User: What is the target, and where does the binder sit on it?

Expert: The target is a Sphingomonadales protein containing a transcription elongation factor GreA/GreB C-terminal domain. The site is mostly helical, with acidic side chains around a hydrophobic patch and a strand at one edge. Every structure and binding outcome here is a computational prediction, with nothing measured.

User: The target sequence is: MIADAPASLRPAIILADKEADTLLELAIALSDRCPDLCRMLADEVDRAKIVAKSDLPSNVTTIGSIVRFHDEGSGAVRTVEIVYPSQADIALDRVSVMSPIGAGLIGLSEGQSISWPDLQGRYRRLSIQRVTNPSKSDER

The starting binder, a nanobody, is: DVQLVESGGGLVQPGGSLRLSCAASESISSWKAVAWYRQGPGEQRELVAVIFGGGRTKYADSVKGRFTISRDNAKNMVYLLMSNLRPEDTAVYYCNRVFGDPWGQGTQVTVSS

Predicted structure:
């Protein structure tokens, strides 16, 4: 299987300015450990629409978001919380933003999809069904 | 392709100062992060300082408090002010956007008594 043409299947992401900085810092810090992922995430940040935090839409995946998404590769629908690498915990469905899933979802809005590689480099579609801000979603 | 021209290096005694400059051939205002790197003899290129689009900066521990990165988007210039230089700062210094290609030729900084 050859690589798909991912540019037409990768919408520009939306990031708050401080989050864009944070993602690049993480990519720099982890580049020796996961160089391909870090470069791909940095490319996404370079293509990103940067907004002030107050202008970030509530339906955009950011660090701390709870995201329900469909993984076309496994056929599964999963719900995860996107967290910093040090906070990752599979038993609690807390996924590092510096993982293939986390990096693929960051900055996407509800209803968007992205063609994104798994750990083996195989591209598949990740489709966001729901994005929830935990602090706002806890209110009744 | 963007062309990057580093300048301002030279031979300096320990404790001295230098100001490095980097001229880009096109606008850098859209670059989300711009950095200075250095490469010593037989070593890999390492990041020294980064300045982000919002103006926040970060430094390698080895240079923190001694180096200052800045950018002038209107002039398409990136700067590195180096003070209290040490022999271990001897390297070829390069500027680039983070994860950027291609690289300039760099500018040599040599710190020796």
């Amino acid at each position: 299987m050859i690589a798909d043409a991912p540019a037409s299947l990768r919408p520009a992401i939306i990031l708050a300015d401080k989050e864009a900085d944070t993602l690049l810092e993480l990519a720099i810090a982890l580049s020796d450990r996961c160089p391909d992922l870090c470069r791909m995430l940095a490319d996404e940040v370079d293509r990103a629409k940067i907004v002030a935090k107050s202008d970030l839409p509530s339906n955009v995946t950011t660090i701390g978001s709870i995201v329900r998404f469909h993984d076309e590769g496994s056929g599964a629908v999963r719900t995860v919380e996107i967290v910093y690498p040090s906070q990752a915990d599979i038993a609690l469905d807390r996924v590092s933003v510096m993982s293939p899933i986390g990096a693929g979802l960051i900055g996407l809005s509800e209803g968007q999809s992205i063609s994104w590689p798994d750990l083996q480099g195989r591209y598949r579609r990740l489709s966001i069904q729901r994005v929830t801000n935990p602090s706002k979603s806890d209110e009744r | 392709d963007v062309q990057l021209v580093e300048s301002g290096g030279g031979l300096v005694q320990p404790g001295g100062s230098l100001r490095l400059s980097c001229a880009a051939s096109e606008s850098i205002s859209s670059w989300k992060a711009v950095a200075w790197y250095r490469q010593g003899p037989g070593e890999q290129r390492e990041l020294v300082a980064v300045i982000f689009g919002g103006g926040r900066t970060k430094y390698a521990d080895s240079v923190k408090g001694r180096f200052t990165i800045s950018r002038d988007n209107a002039k398409n210039m990136v700067y590195l002010l180096m003070s209290n230089l040490r022999p271990e700062d001897t390297a070829v210094y390069y500027c680039n956007r983070v994860f950027g290609d291609p690289w300039g030729q760099g500018t040599q900084v040599t710190v020796s008594s």

How do they meet?

Expert: Numbering runs sequentially along each chain, without an antibody scheme. In the model, the binder's CDR1 places Lys32 by target Val45, Asp46 and Ile50. CDR2 brings Phe52, Arg56 and Lys58 to the helix bearing target Asp21, Leu24 and Glu25. From CDR3, Arg97 reaches target Asp46, while Val98 and Phe99 lie around target Ile28. This design is the current lead, and each mutation is made on the lead of the moment.

User: Would you expect R97Y to loosen this binder's hold on the target?

Expert: Yes, the predicted hold loosens greatly. Binder Arg97 forms a salt bridge with target Asp46, which neutral tyrosine cannot reproduce. The variant has no reliable placement on the target, so blaming the lost charge is an inference.

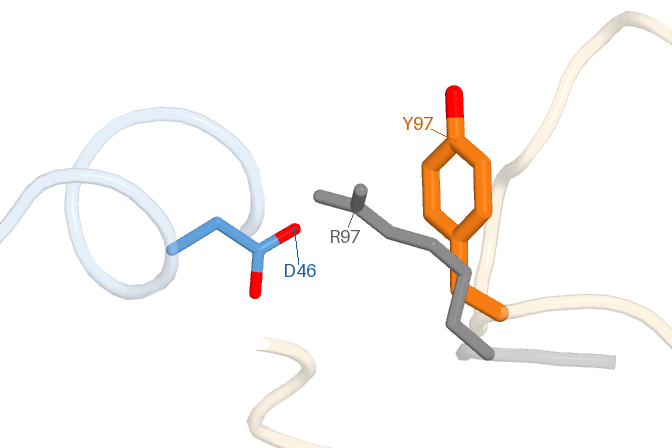
R97Y is shown beside target Asp46, with the old side chain gray, the new one orange and target residues blue. Only one of the repeated predictions is pictured each time, with dashes for its possible hydrogen bonds; the description keeps to bonds found in a majority of the models.

User: After K32L, does the binder bind more or less avidly?

Expert: Far less avidly, the prediction suggests. Binder Lys32 lies along target Val45, Asp46 and Ile50 and hydrogen bonds to the Asp46 backbone. Leucine offers hydrophobic surface but no amino group for that bond, and the model finds no dependable arrangement.

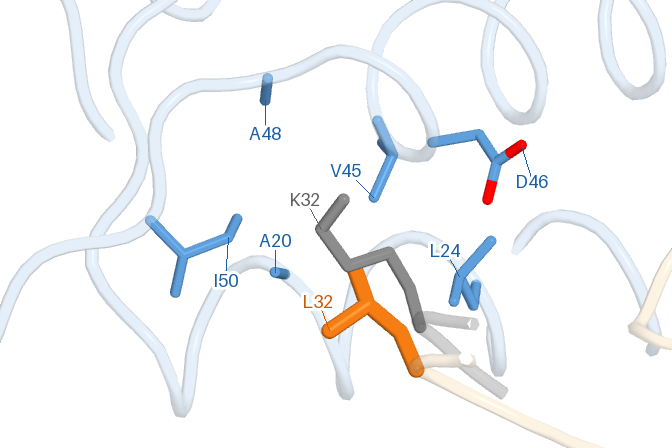
K32L is shown with target Leu24, Val45, Asp46 and Ile50.

User: If A33F were made, would binding suffer?

Expert: Yes, predicted binding would suffer badly. Binder Ala33 only grazes target Leu24. A phenyl ring may be too bulky there, crowding either the target or the binder's own loops, but the complex is too uncertain to tell.

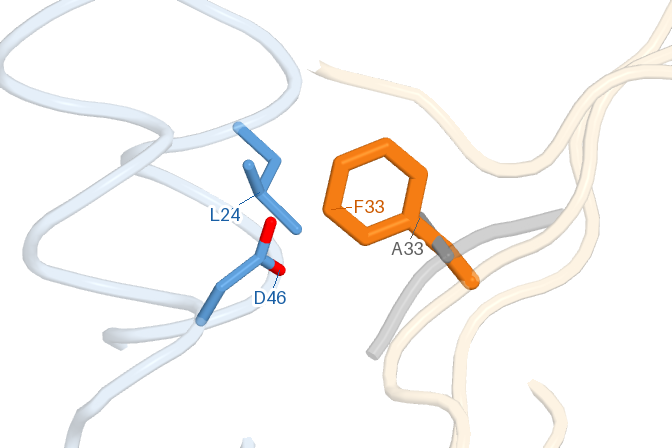
A33F, laid onto the earlier design's pose, is shown with target Leu24 and Asp46.

User: Would you expect F52K to loosen the hold?

Expert: Yes, it loosens in the prediction. The ring of binder Phe52 rests against target Asp21, Leu24 and Glu25. Lysine might seem suited to the acids, but it gives up a broad nonpolar face over Leu24. That is a plausible cost, though the variant's position remains unresolved.

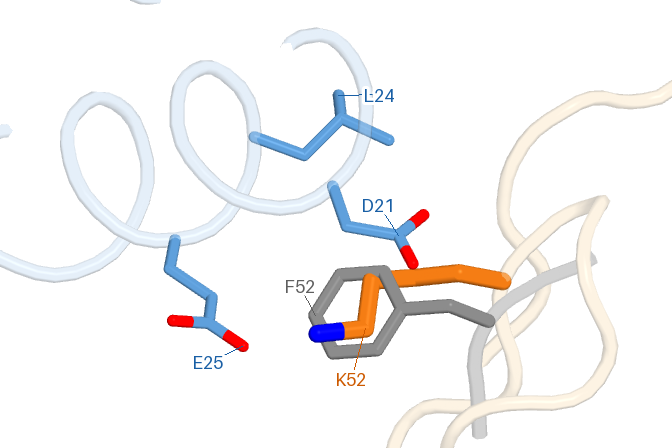
F52K is shown with target Asp21, Leu24 and Glu25.

User: After R97M, is binding more or less avid?

Expert: Much less avid, by the prediction, and no trustworthy complex emerges. Methionine keeps a long, flexible chain but cannot pair with target Asp46 as arginine does. Taken with tyrosine, this suggests that nonpolar bulk is a poor substitute here.

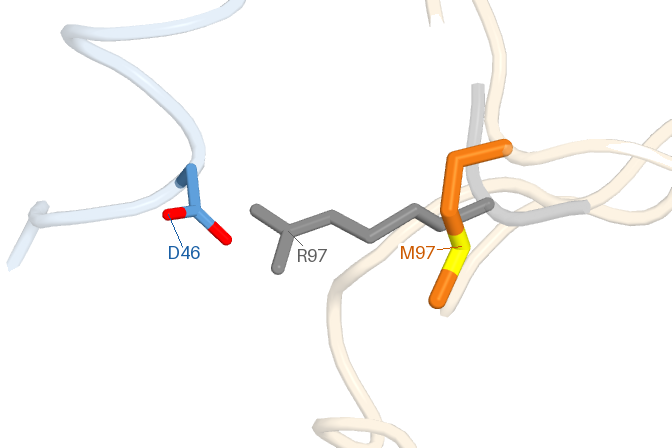
R97M is shown beside target Asp46.

User: If K32N were made, would binding suffer?

Expert: Yes, it is expected to suffer. Asparagine can donate a hydrogen bond, but it may be too short to reach the target's Asp46 backbone while covering Val45 and Ile50 as lysine does. The model cannot place this variant with any certainty.

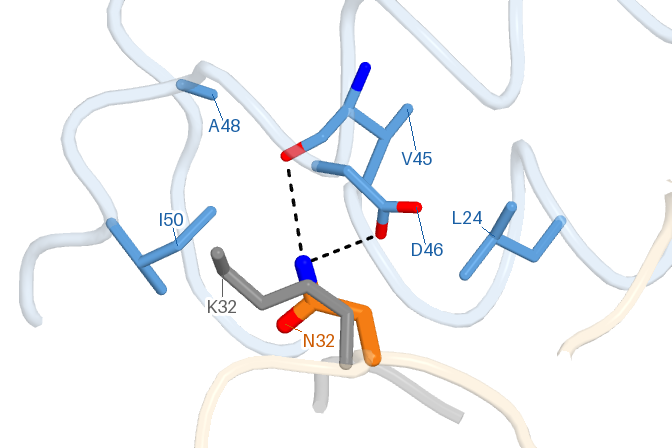
K32N is shown with target Val45, Asp46 and Ile50.

User: Would you expect V98P to loosen the hold?

Expert: No, it tightens the predicted hold, and this design becomes the current lead. Binder Pro98 touches target Ile28 just as valine does, while the salt bridge from binder Arg97 to target Asp46 drops out. The contacts therefore don't explain the gain. Proline restricts the backbone and may hold CDR3 in a suitable shape.

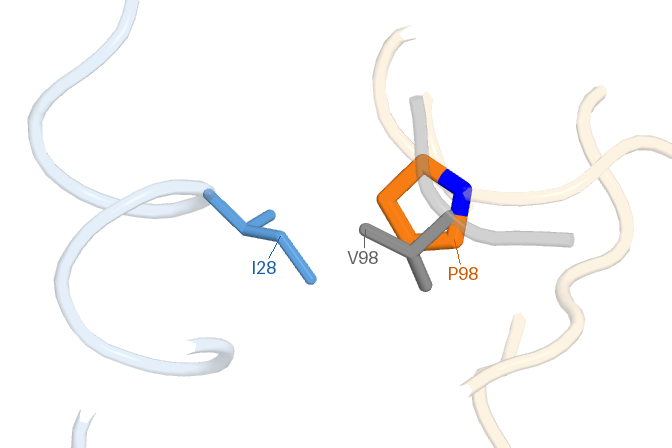
V98P is shown beside target Ile28.

User: After G53N, is binding more or less avid?

Expert: Apparently neither; predicted binding is about the same. Binder Gly53 only brushes target Asp21, and asparagine does no more. The position seems to have room for a side chain, but the current lead keeps glycine.

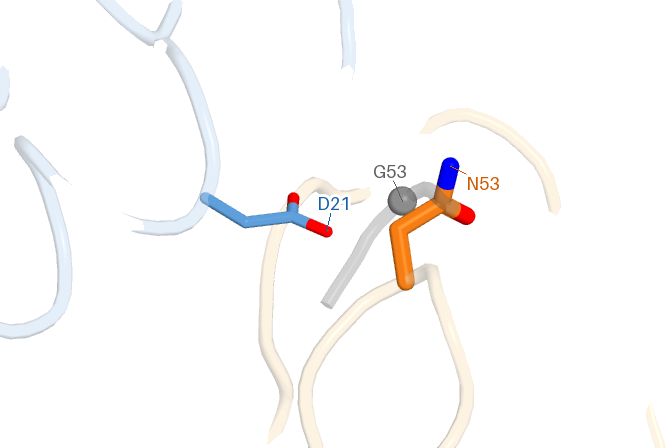
G53N is shown beside target Asp21.

User: If F99I were made, would binding suffer?

Expert: Yes, modelled binding would suffer. Binder Phe99 nestles among target Ala27, Ile28, Ser31, Cys38, Arg39 and Ala42, whereas isoleucine keeps only Ala42. Branching close to the backbone probably stops it from reaching into this pocket. Elsewhere, binder Leu47 meets target Ile28 and binder Arg56 pairs with target Asp21, while binder Lys32 leaves target Val45.

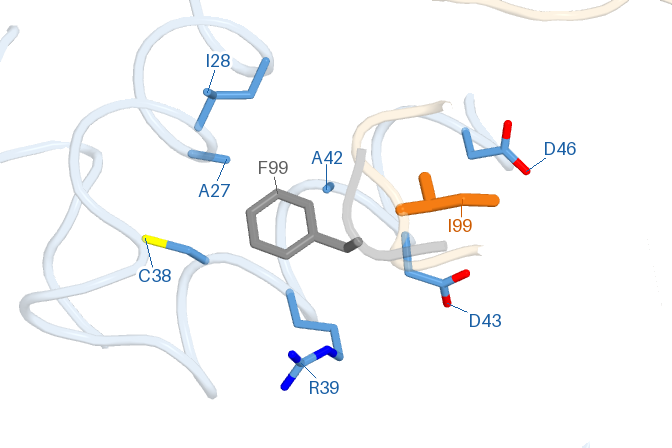
F99I is shown with target Ala27, Ile28, Cys38, Arg39 and Ala42.

User: Would you expect G53E to loosen the hold?

Expert: Yes, the computed hold loosens. Glycine's light touch on target Asp21 gives way to a glutamate with no lasting target contact, and binder Lys58 loses its salt bridge to target Glu25. Since neutral asparagine is tolerated, repulsion from this acidic helix is a likely cause.

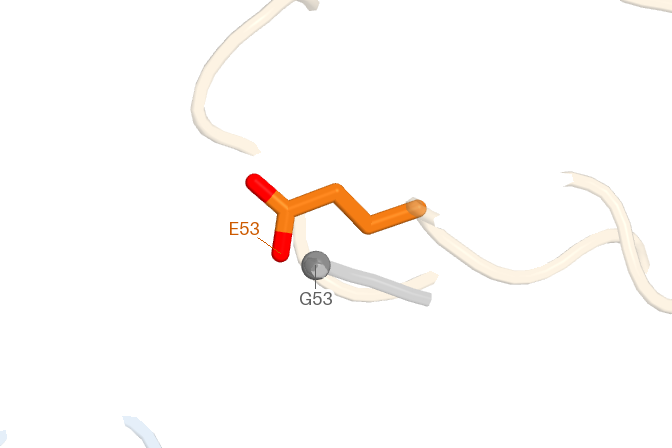
G53E is shown with no target residue close enough to be drawn.

User: After K32F, is binding more or less avid?

Expert: Less avid, the prediction indicates. Binder Phe32 spreads over target Ala20, Asp21, Leu24, Val45 and Ile50, and its backbone hydrogen bonds to Asp46. Binder Arg56 and Arg97 also gain salt bridges to target Asp21 and Asp46, respectively, and binder Pro98 reaches target Leu24. These additions don't account for the decline. Like leucine and asparagine, though, phenylalanine lacks lysine's positive tip, which may matter on an acidic surface.

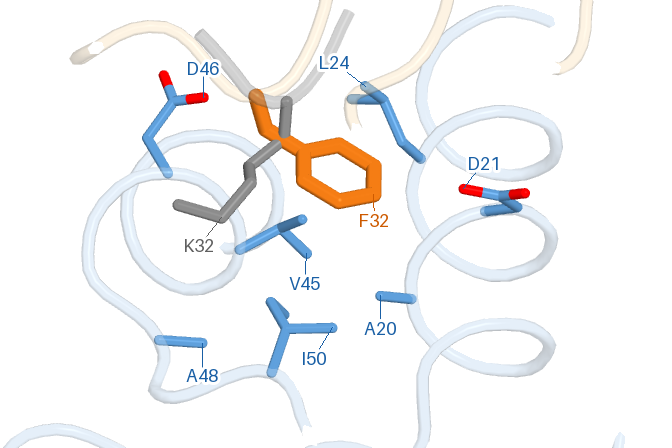
K32F is shown with target Ala20, Asp21, Leu24, Val45, Asp46 and Ile50.

User: If W31H were made, would binding suffer?

Expert: No, predicted binding would actually improve, so W31H joins V98P in the current lead. Neither tryptophan nor histidine at this CDR1 position touches the target consistently, so the effect looks indirect. The backbone of binder Gly53 now hydrogen bonds to target Asp21, and binder Arg97 lies against target Asp46 with its salt bridge restored. Binder Lys32 gives up its packing against target Val45, Asp46 and Ile50. The smaller ring may let the loops settle differently.

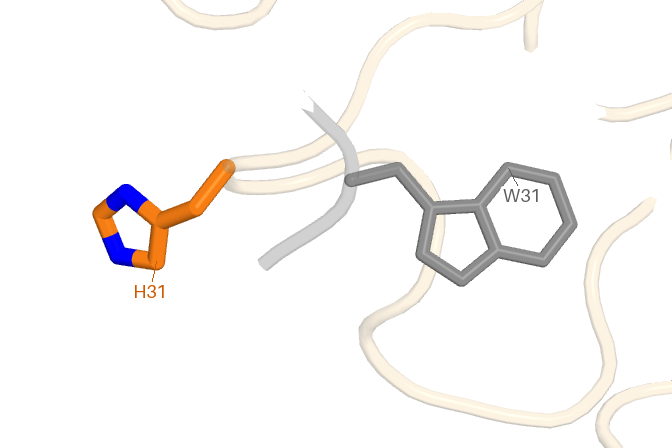
W31H is shown with the old binder laid onto the new pose and no target residue close enough to be drawn.

User: Would you expect F99L to loosen the hold?

Expert: No, the modelled hold tightens, and the current lead now carries W31H+V98P+F99L. Leucine retains phenylalanine's contacts with target Ala27, Ile28, Ser31, Cys38 and Ala42, but loses the contact and backbone hydrogen bond with Arg39. It branches farther out than isoleucine, so it plausibly reaches into the pocket while fitting more comfortably than a ring.

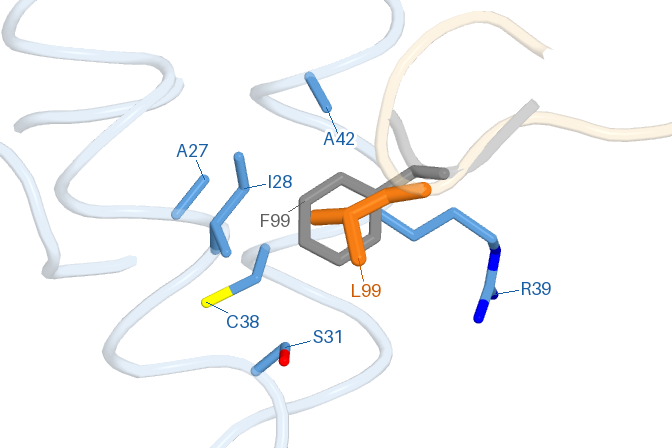
F99L is shown with target Ala27, Ile28, Ser31, Cys38, Arg39 and Ala42.

User: After R97H, is binding more or less avid?

Expert: Less avid, according to the model. In the current lead, binder Arg97 forms salt bridges with target Asp43 and Asp46. Histidine touches both and hydrogen bonds to Asp43, and binder Lys32 regains contact with Asp46, but the salt bridges are gone. A shorter, mostly neutral side chain seems to serve these acids less well.

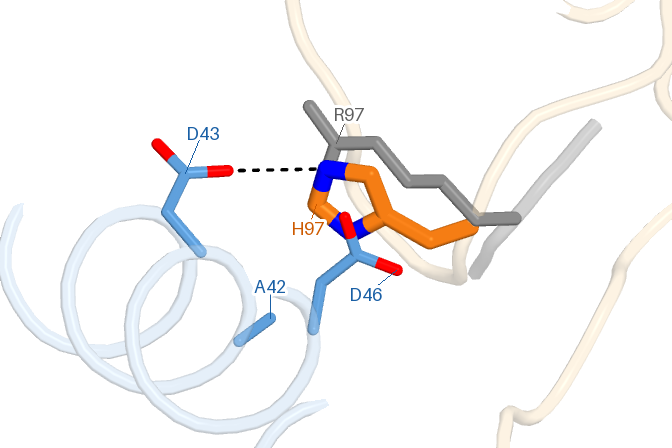
R97H is shown with target Ala42, Asp43 and Asp46.

User: If G53R were made, would binding suffer?

Expert: No, it is predicted to hold about steady. Binder Arg53 keeps glycine's backbone hydrogen bond to target Asp21 and adds contact with Asp21 and Ile50, without forming a salt bridge. Meanwhile binder His31, which touches target Ile50 in the current lead, loses that contact. The trade appears even, and glycine stays.

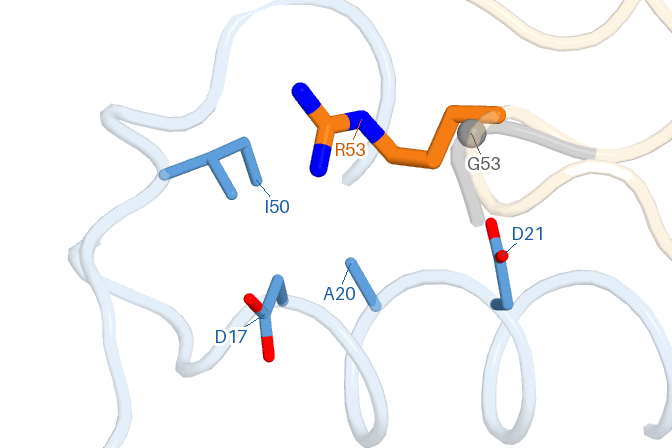
G53R is shown with target Asp17, Ala20, Asp21 and Ile50.

User: Would you expect L99Y to loosen the hold?

Expert: Yes, the predicted hold loosens sharply. Tyrosine keeps leucine's pocket contacts, hydrogen bonds to the backbone of target Ala27, and restores the contact and backbone hydrogen bond with target Arg39. Those contacts alone don't explain the drop. Since phenylalanine also trails leucine, the pocket may be tight for a ring, and burying a hydroxyl could add to the cost.

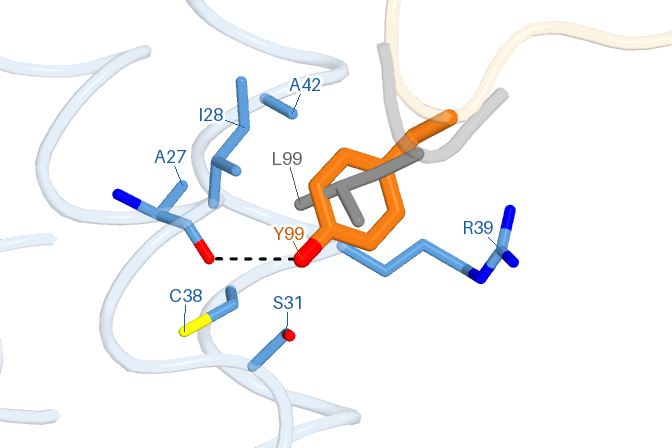
L99Y is shown with target Ala27, Ile28, Ser31, Cys38, Arg39 and Ala42.

User: After F52N, is binding more or less avid?

Expert: Far less avid in the prediction. Binder Phe52 covers target Asp21, Leu24, Glu25 and Ile28 in the current lead, while asparagine offers only a hydrogen bond to Asp21. The backbones of binder Gly53 and Gly54 lose their hydrogen bonds to Asp21, and binder Arg56 switches its salt bridge from target Glu25 to Asp21. The ring seems both to cover the hydrophobic patch and to position CDR2.

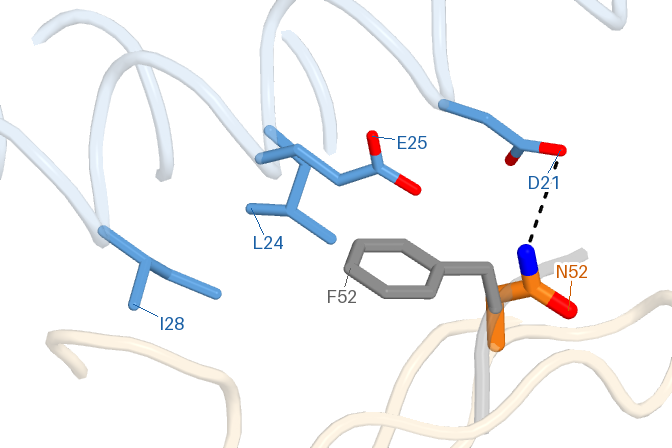
F52N is shown with target Asp21, Leu24, Glu25 and Ile28.

User: Which design comes out best overall?

Expert: The one carrying W31H+V98P+F99L, which has a confidently modelled interface and is predicted to bind far better than the start. Its sequence is: DVQLVESGGGLVQPGGSLRLSCAASESISSHKAVAWYRQGPGEQRELVAVIFGGGRTKYADSVKGRFTISRDNAKNMVYLLMSNLRPEDTAVYYCNRPLGDPWGQGTQVTVSS

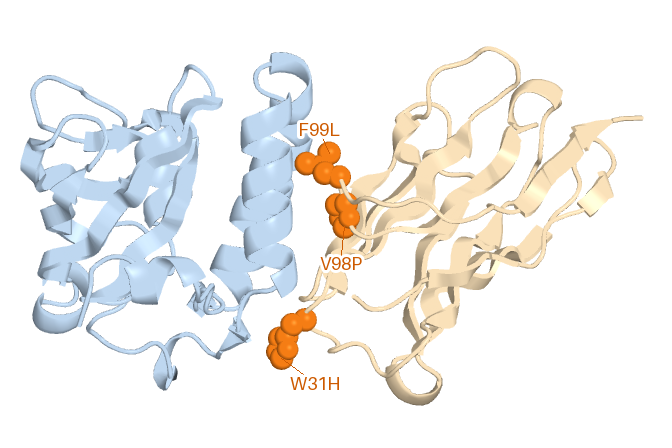
The final complex is shown with the target pale blue, the binder pale orange and the side chains that differ from the start as orange spheres.

User: What does this target want from a binder?

Expert: The predictions favor a nonpolar center with positive charges around it. In the center, binder Phe52 lays an aromatic face over target Leu24 and Ile28, with Pro98 alongside. Leu99 fits the pocket between target Ala27, Ile28, Ser31, Cys38 and Ala42 better than phenylalanine does.

Around it, binder Arg97 pairs with target Asp43 and Asp46, and binder Lys32 hydrogen bonds to the Asp46 backbone. Binder Arg56 and Lys58 pair with target Glu25, though neither is mutated here. The backbones of binder Gly53 and Gly54 engage target Asp21, and position 53 tolerates asparagine or arginine. Histidine is favored over tryptophan at binder position 31.

The predictions argue against removing the positive charge at binder position 32 or 97, putting lysine or asparagine at 52, a bulky ring at 33, an acid at 53, or isoleucine or tyrosine at 99. They also caution that added contacts do not by themselves mean a better fit.